Scientist: The binder covers a mostly helical surface of a hemerythrin family protein, where a hydrophobic patch is bordered by charged and polar side chains.

The target is: MIVKWTEELTVKNEKLDAEHQKWIQILNNFYEGLRDNKPKESLLELIQEMYDYTKYHFASEEEYMKSVNYPRLAEHQEKHRYFEGRIKEFYDRINDGKLVVSLEVTNFLKTWLINHIKGEDQQYSAHKG

The starting 81-residue minibinder is: SHNVSPAARRLIVPIADKMIEELLKYGIDDPETREPHFEVLARHFIRDNPGKIEKYFPGMTNDQIVDEFLEVYREIMRARQ

How do they meet?

Colleague: All structures and binding outcomes here are computed predictions, not measurements. The binder's second helix lies across target Y31, L34, L99 and L103, while its first helix and the following loop reach target V100, N107 and K110.

Scientist: The first trial makes binder edits Y26H and D63E. Y26, in the first helix, rests on target V100; D63, in the fourth, has no lasting contact. Is binding tightened or loosened?

Colleague: Tightened, by the look of the prediction, and both edits carry forward. H26 keeps target V100 and adds a hydrogen bond to target E104. That bond plausibly helps, since E63 still lacks steady contact, but neither edit is tested alone.

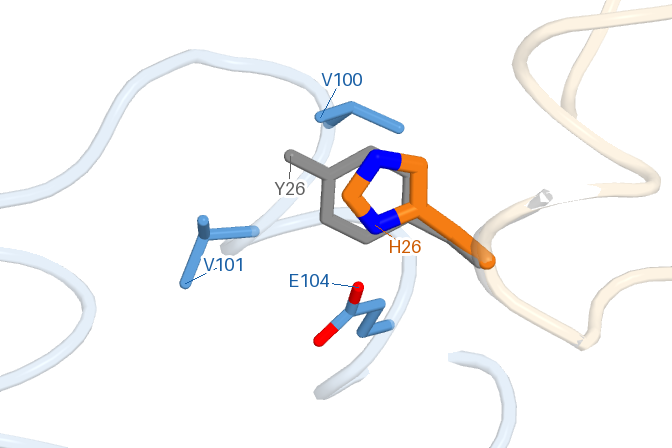
Y26H beside target V100 and E104, with the old side chain gray, the new one orange and target residues blue. These views use one predicted model apiece and draw its polar contacts as dashes; the text goes by what most predictions agree on, which may be fewer bonds.

Scientist: Binder I28, in the loop, touches target L103 and N107. Is I28F worse at binding than the best design so far?

Colleague: Yes, far worse in the prediction. F28 keeps both contacts and reaches target E104. Binder T33 gains a hydrogen bond to target K110, while binder H37 loses its bond to the backbone of target L103. The larger ring may shift the fit.

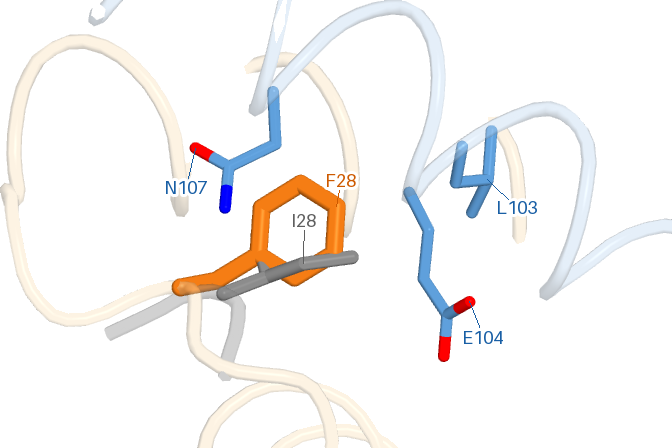
I28F beside target L103, E104 and N107.

Scientist: Next come H37W, R43D and H44T in the second helix. H37 contacts target I2, L103, T106 and N107; R43 lies against the like-charged target R35; H44 touches target L99 and hydrogen-bonds to target N37 and the L34 backbone. Is binding diminished?

Colleague: Yes, predicted binding is greatly diminished. The binder cannot be reliably placed, so contacts cannot tell us which edit matters.

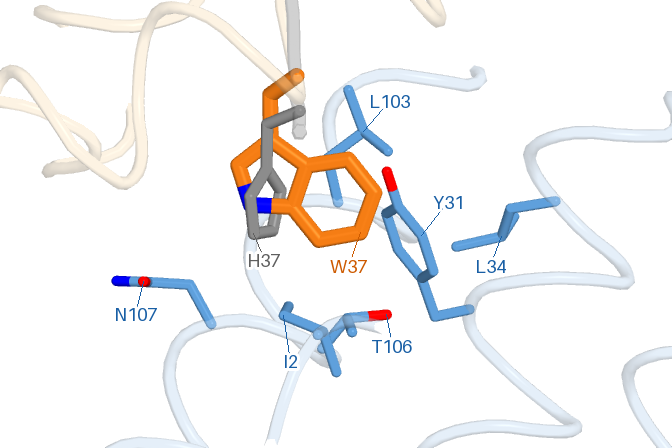
H37W among target I2, Y31, L103 and T106.

Scientist: Binder V40 sits among target Y31, L34, R35, L99 and L103. How does V40I change affinity?

Colleague: It is predicted to lower it. Isoleucine touches the same residues, so the contacts offer no explanation. Perhaps the pocket lacks room for an extra carbon.

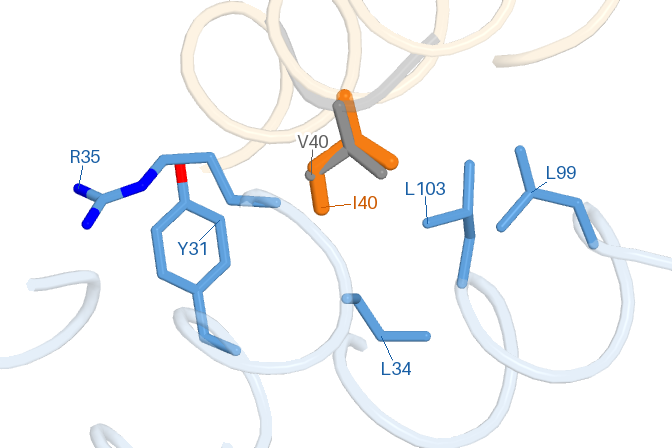
V40I among target Y31, L34, R35, L99 and L103.

Scientist: Binder E39 grazes target Y31 and R35, and binder H44 bonds to target L34 and N37. With E39Q and H44Q, does binding tighten or loosen?

Colleague: It loosens sharply, as modelled. Q39 makes no lasting contact, and Q44 retains only target L99. The lost hydrogen bonds may contribute, as may removing a negative charge near target R35.

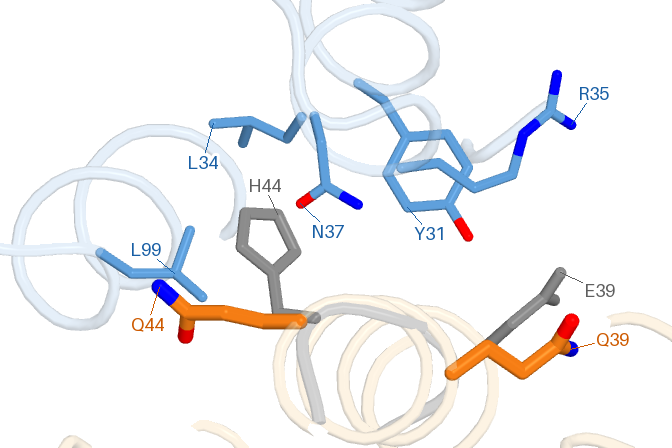
H44Q and E39Q near target L34, R35, N37 and L99.

Scientist: I28H replaces the loop isoleucine resting on target L103 and N107. Does it bind worse than the best design so far?

Colleague: Yes, it is predicted to be far worse, with no dependable binding position. A polar ring may be a poor substitute for isoleucine against a leucine.

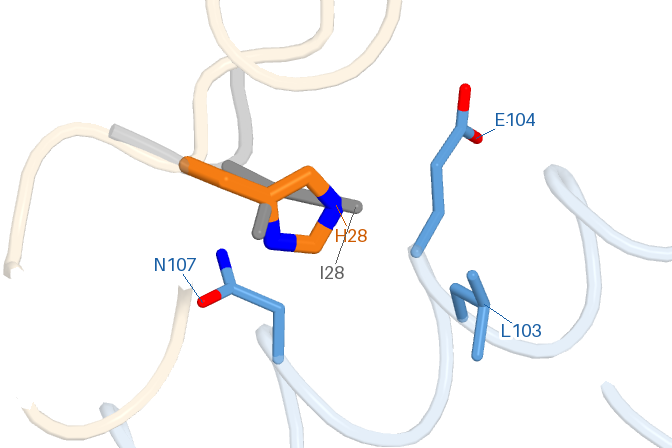
I28H overlaid on the earlier design's pose, near target L103, E104 and N107.

Scientist: H44N alone replaces the histidine that meets target L34, N37 and L99. Is binding diminished?

Colleague: Yes, in the prediction. N44 touches target L99 but loses both hydrogen bonds, perhaps because it cannot match histidine's reach and geometry. Binder R47 gains a bond to target N37, apparently too little compensation, and binder H37 leaves target I2.

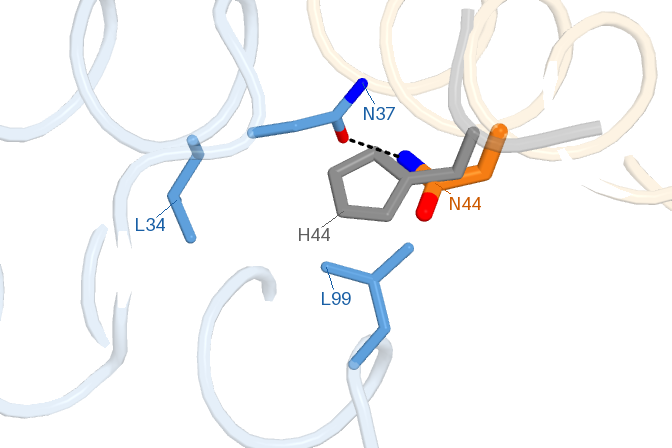
H44N beside target L34, N37 and L99.

Scientist: Binder L41 leans on target L99 and L103, and binder R43 on target R35. What do L41I and R43E do to affinity?

Colleague: They lower predicted affinity greatly, leaving the binder's placement uncertain. Glutamate would seem to suit a neighboring arginine, while isoleucine generally suits helices less than leucine does, but their effects cannot be separated here.

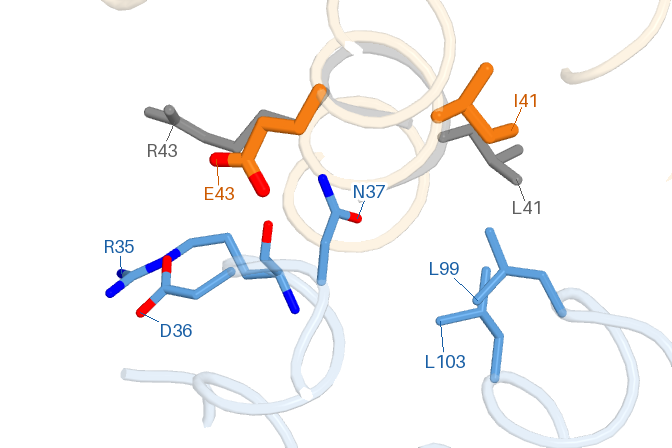
R43E and L41I overlaid on the earlier design's pose, near target R35, L99 and L103.

Scientist: I28L alters the loop's contact with target L103 and N107, and H44F replaces the histidine bonded to target L34 and N37. Is binding tightened or loosened?

Colleague: Much loosened, by the look of the prediction, and no trustworthy arrangement emerges. Phenylalanine's ring cannot make histidine's hydrogen bonds, and leucine branches differently from isoleucine; either could matter.

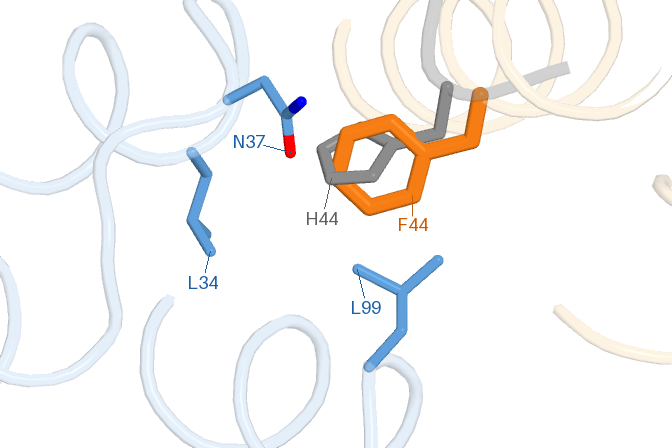
H44F beside target L34, N37 and L99.

Scientist: The next trial combines P36L, E39D and K52E. P36 touches target I2 and Y31, E39 brushes target Y31 and R35, and K52, in the third helix, has no stable contact. Is this worse than the best design so far?

Colleague: No, it is predicted to bind better, and all three carry forward. L36 keeps proline's contacts, including a backbone hydrogen bond to target Y31, and D39 forms a salt bridge with target R35. At target K110, binder T33 trades packing for a hydrogen bond and binder D30 loses its salt bridge. Binder H37 exchanges target I2 for Y31. The new charge pair may help, though no edit is isolated.

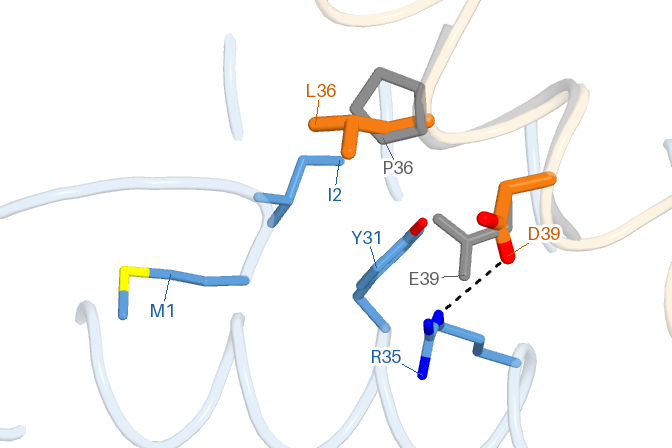
P36L and E39D near target I2, Y31 and R35.

Scientist: Binder L23 skims target L103, binder L36 meets target I2 and Y31, and binder R43 meets target R35. Is binding diminished with L23A, L36K and R43M?

Colleague: Yes, greatly, as computed. Those contacts persist, and new ones include a bond from K36 to the backbone of target M1. However, binder H26 and H37 lose their hydrogen bonds to target E104 and L103. The combination may disturb how the helices sit.

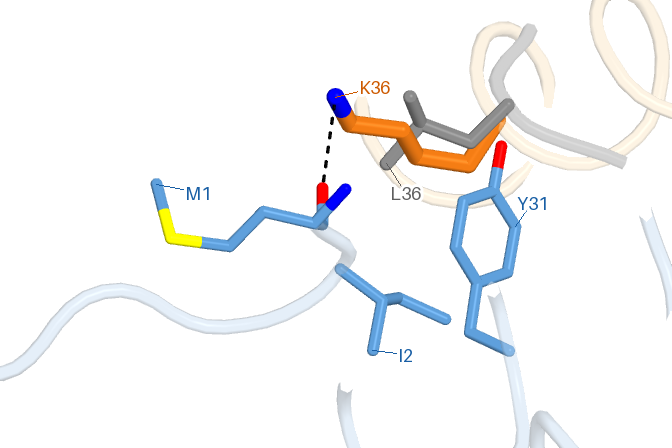
L36K beside target M1, I2 and Y31.

Scientist: H44Y puts a larger ring where histidine meets target L34, N37 and L99. How does affinity change?

Colleague: It is expected to fall. Y44 still lies against target N37 and L99, but both hydrogen bonds vanish. That loss may outweigh a new bond from the backbone of binder G27 to target N107.

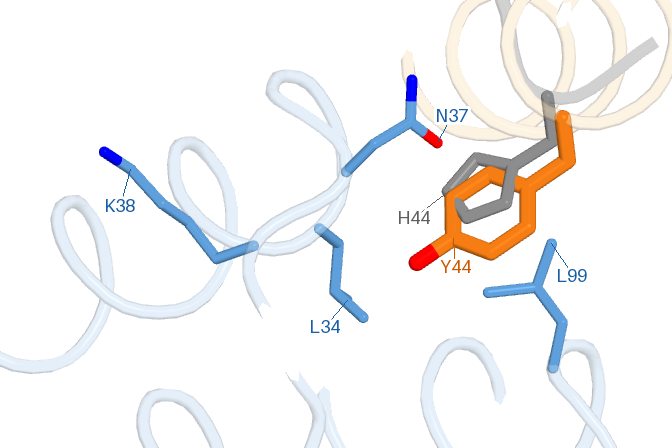
H44Y beside target L34, N37 and L99.

Scientist: Now L41I comes with H44N. L41 touches target L99 and L103, and H44 bonds to target L34 and N37. Tighter or looser?

Colleague: Far looser in the prediction, without a clear placement. H44N alone costs less in an earlier design, which suggests that L41I adds to the damage.

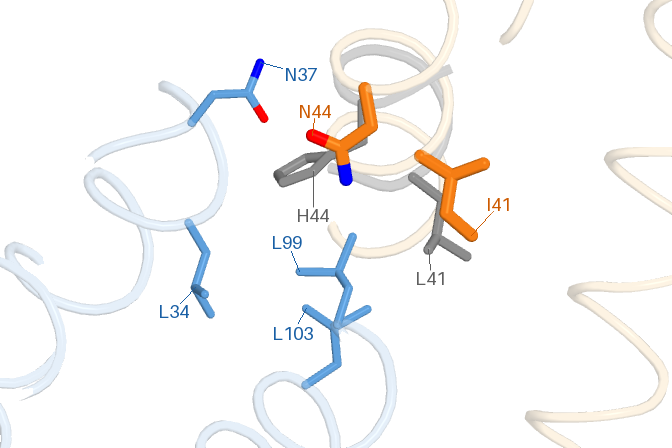
H44N and L41I overlaid on the earlier design's pose, near target L34, N37, L99 and L103.

Scientist: Consider H26W, D30W and V40E. H26 contacts target V100 and E104, D30 in the loop grazes target K110, and V40 fills the pocket by target L34 and L103. Is this variant worse than the best design so far?

Colleague: Yes, predicted binding is far worse, and the docking is unresolved. Burying glutamate among leucines is probably costly, though either bulky tryptophan could contribute.

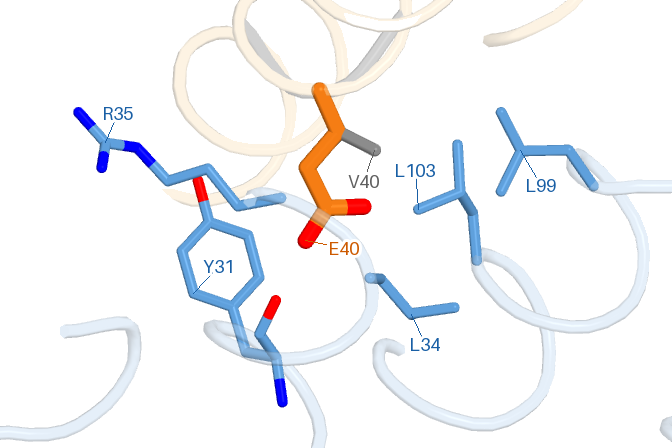
V40E overlaid on the earlier design's pose, among target Y31, L34, L99 and L103.

Scientist: L36M changes the residue against target I2 and Y31, alongside H44N at the contact with target L34, N37 and L99. Is binding diminished?

Colleague: Yes, as modelled. M36 preserves leucine's contacts, while N44 again keeps only target L99. The missing hydrogen bonds could be explanation enough.

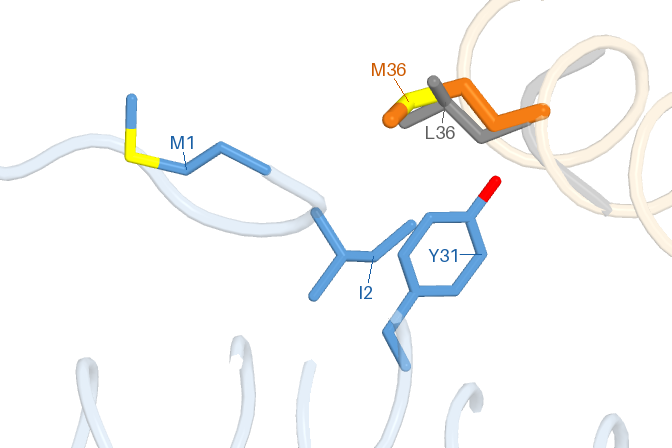
L36M beside target M1, I2 and Y31.

Scientist: What about E32D, R43H and H44R? E32 has no persistent contact, R43 touches target R35, and H44 bonds to target L34 and N37. How does affinity respond?

Colleague: Predicted affinity drops steeply. The arrangement is too uncertain to reveal why, though the result fits the other replacements of binder H44.

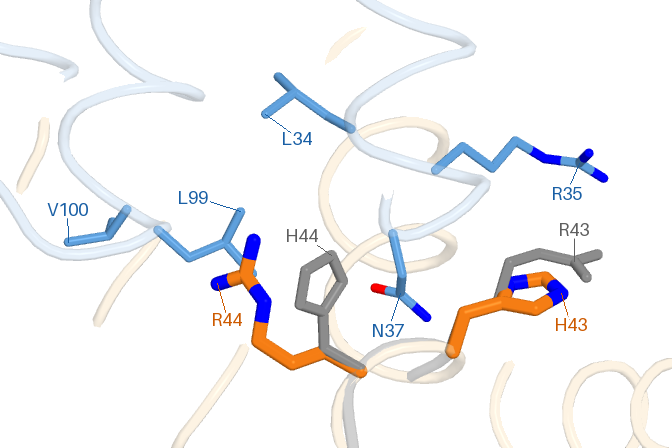
H44R and R43H overlaid on the earlier design's pose, near target L34, R35, N37 and L99.

Scientist: Binder H37 sits against target Y31, L103 and T106, hydrogen-bonding to the L103 backbone. With H37L, is binding tightened or loosened?

Colleague: Greatly tightened, according to the prediction, and the edit stays. L37 touches the same residues without the hydrogen bond. This largely hydrophobic site probably suits leucine, which avoids the cost of stripping water from a polar ring.

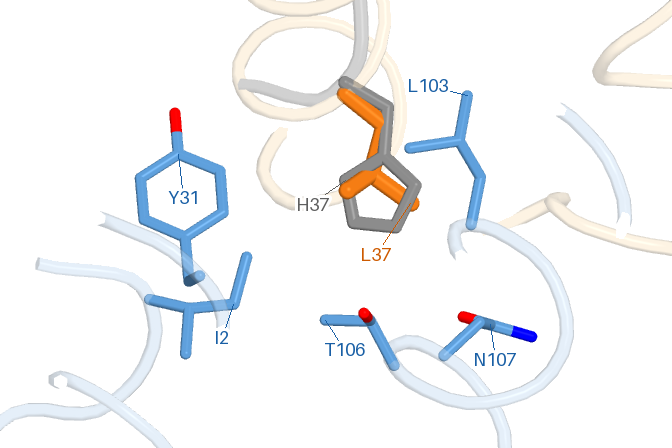
H37L among target Y31, L103 and T106.

Scientist: Which design is best overall?

Colleague: The one carrying Y26H, P36L, H37L, E39D, K52E and D63E. It is predicted to bind far better than the start, with a confidently modelled interface.

Its sequence is: SHNVSPAARRLIVPIADKMIEELLKHGIDDPETRELLFDVLARHFIRDNPGEIEKYFPGMTNEQIVDEFLEVYREIMRARQ

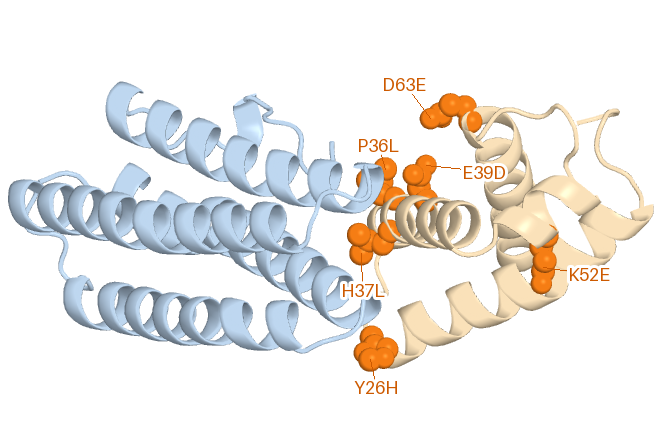
The final complex, with the target pale blue, the binder pale orange and side chains that differ from the start as orange spheres.

Scientist: What does this target want from a binder?

Colleague: The predictions favor a closely fitted aliphatic center: binder I28, L37, V40 and L41 over the patch around target Y31, L99 and L103. Leucine at binder position 37 is the clearest gain, while the evidence for L41 comes only from combined edits.

Around that center they favor well-placed polar groups, especially binder H44, bonded to target L34 and N37. Binder H26 facing target E104, D39 facing target R35 and the hydrophobic L36 against target I2 all belong to favored combinations, without individual proof.

They disfavor phenylalanine or histidine at binder position 28, extra bulk and probably charge at 40, and every tried replacement of H44. Even binder R43, despite facing another arginine, is no obvious repair: every combination that replaces it is predicted to bind far worse.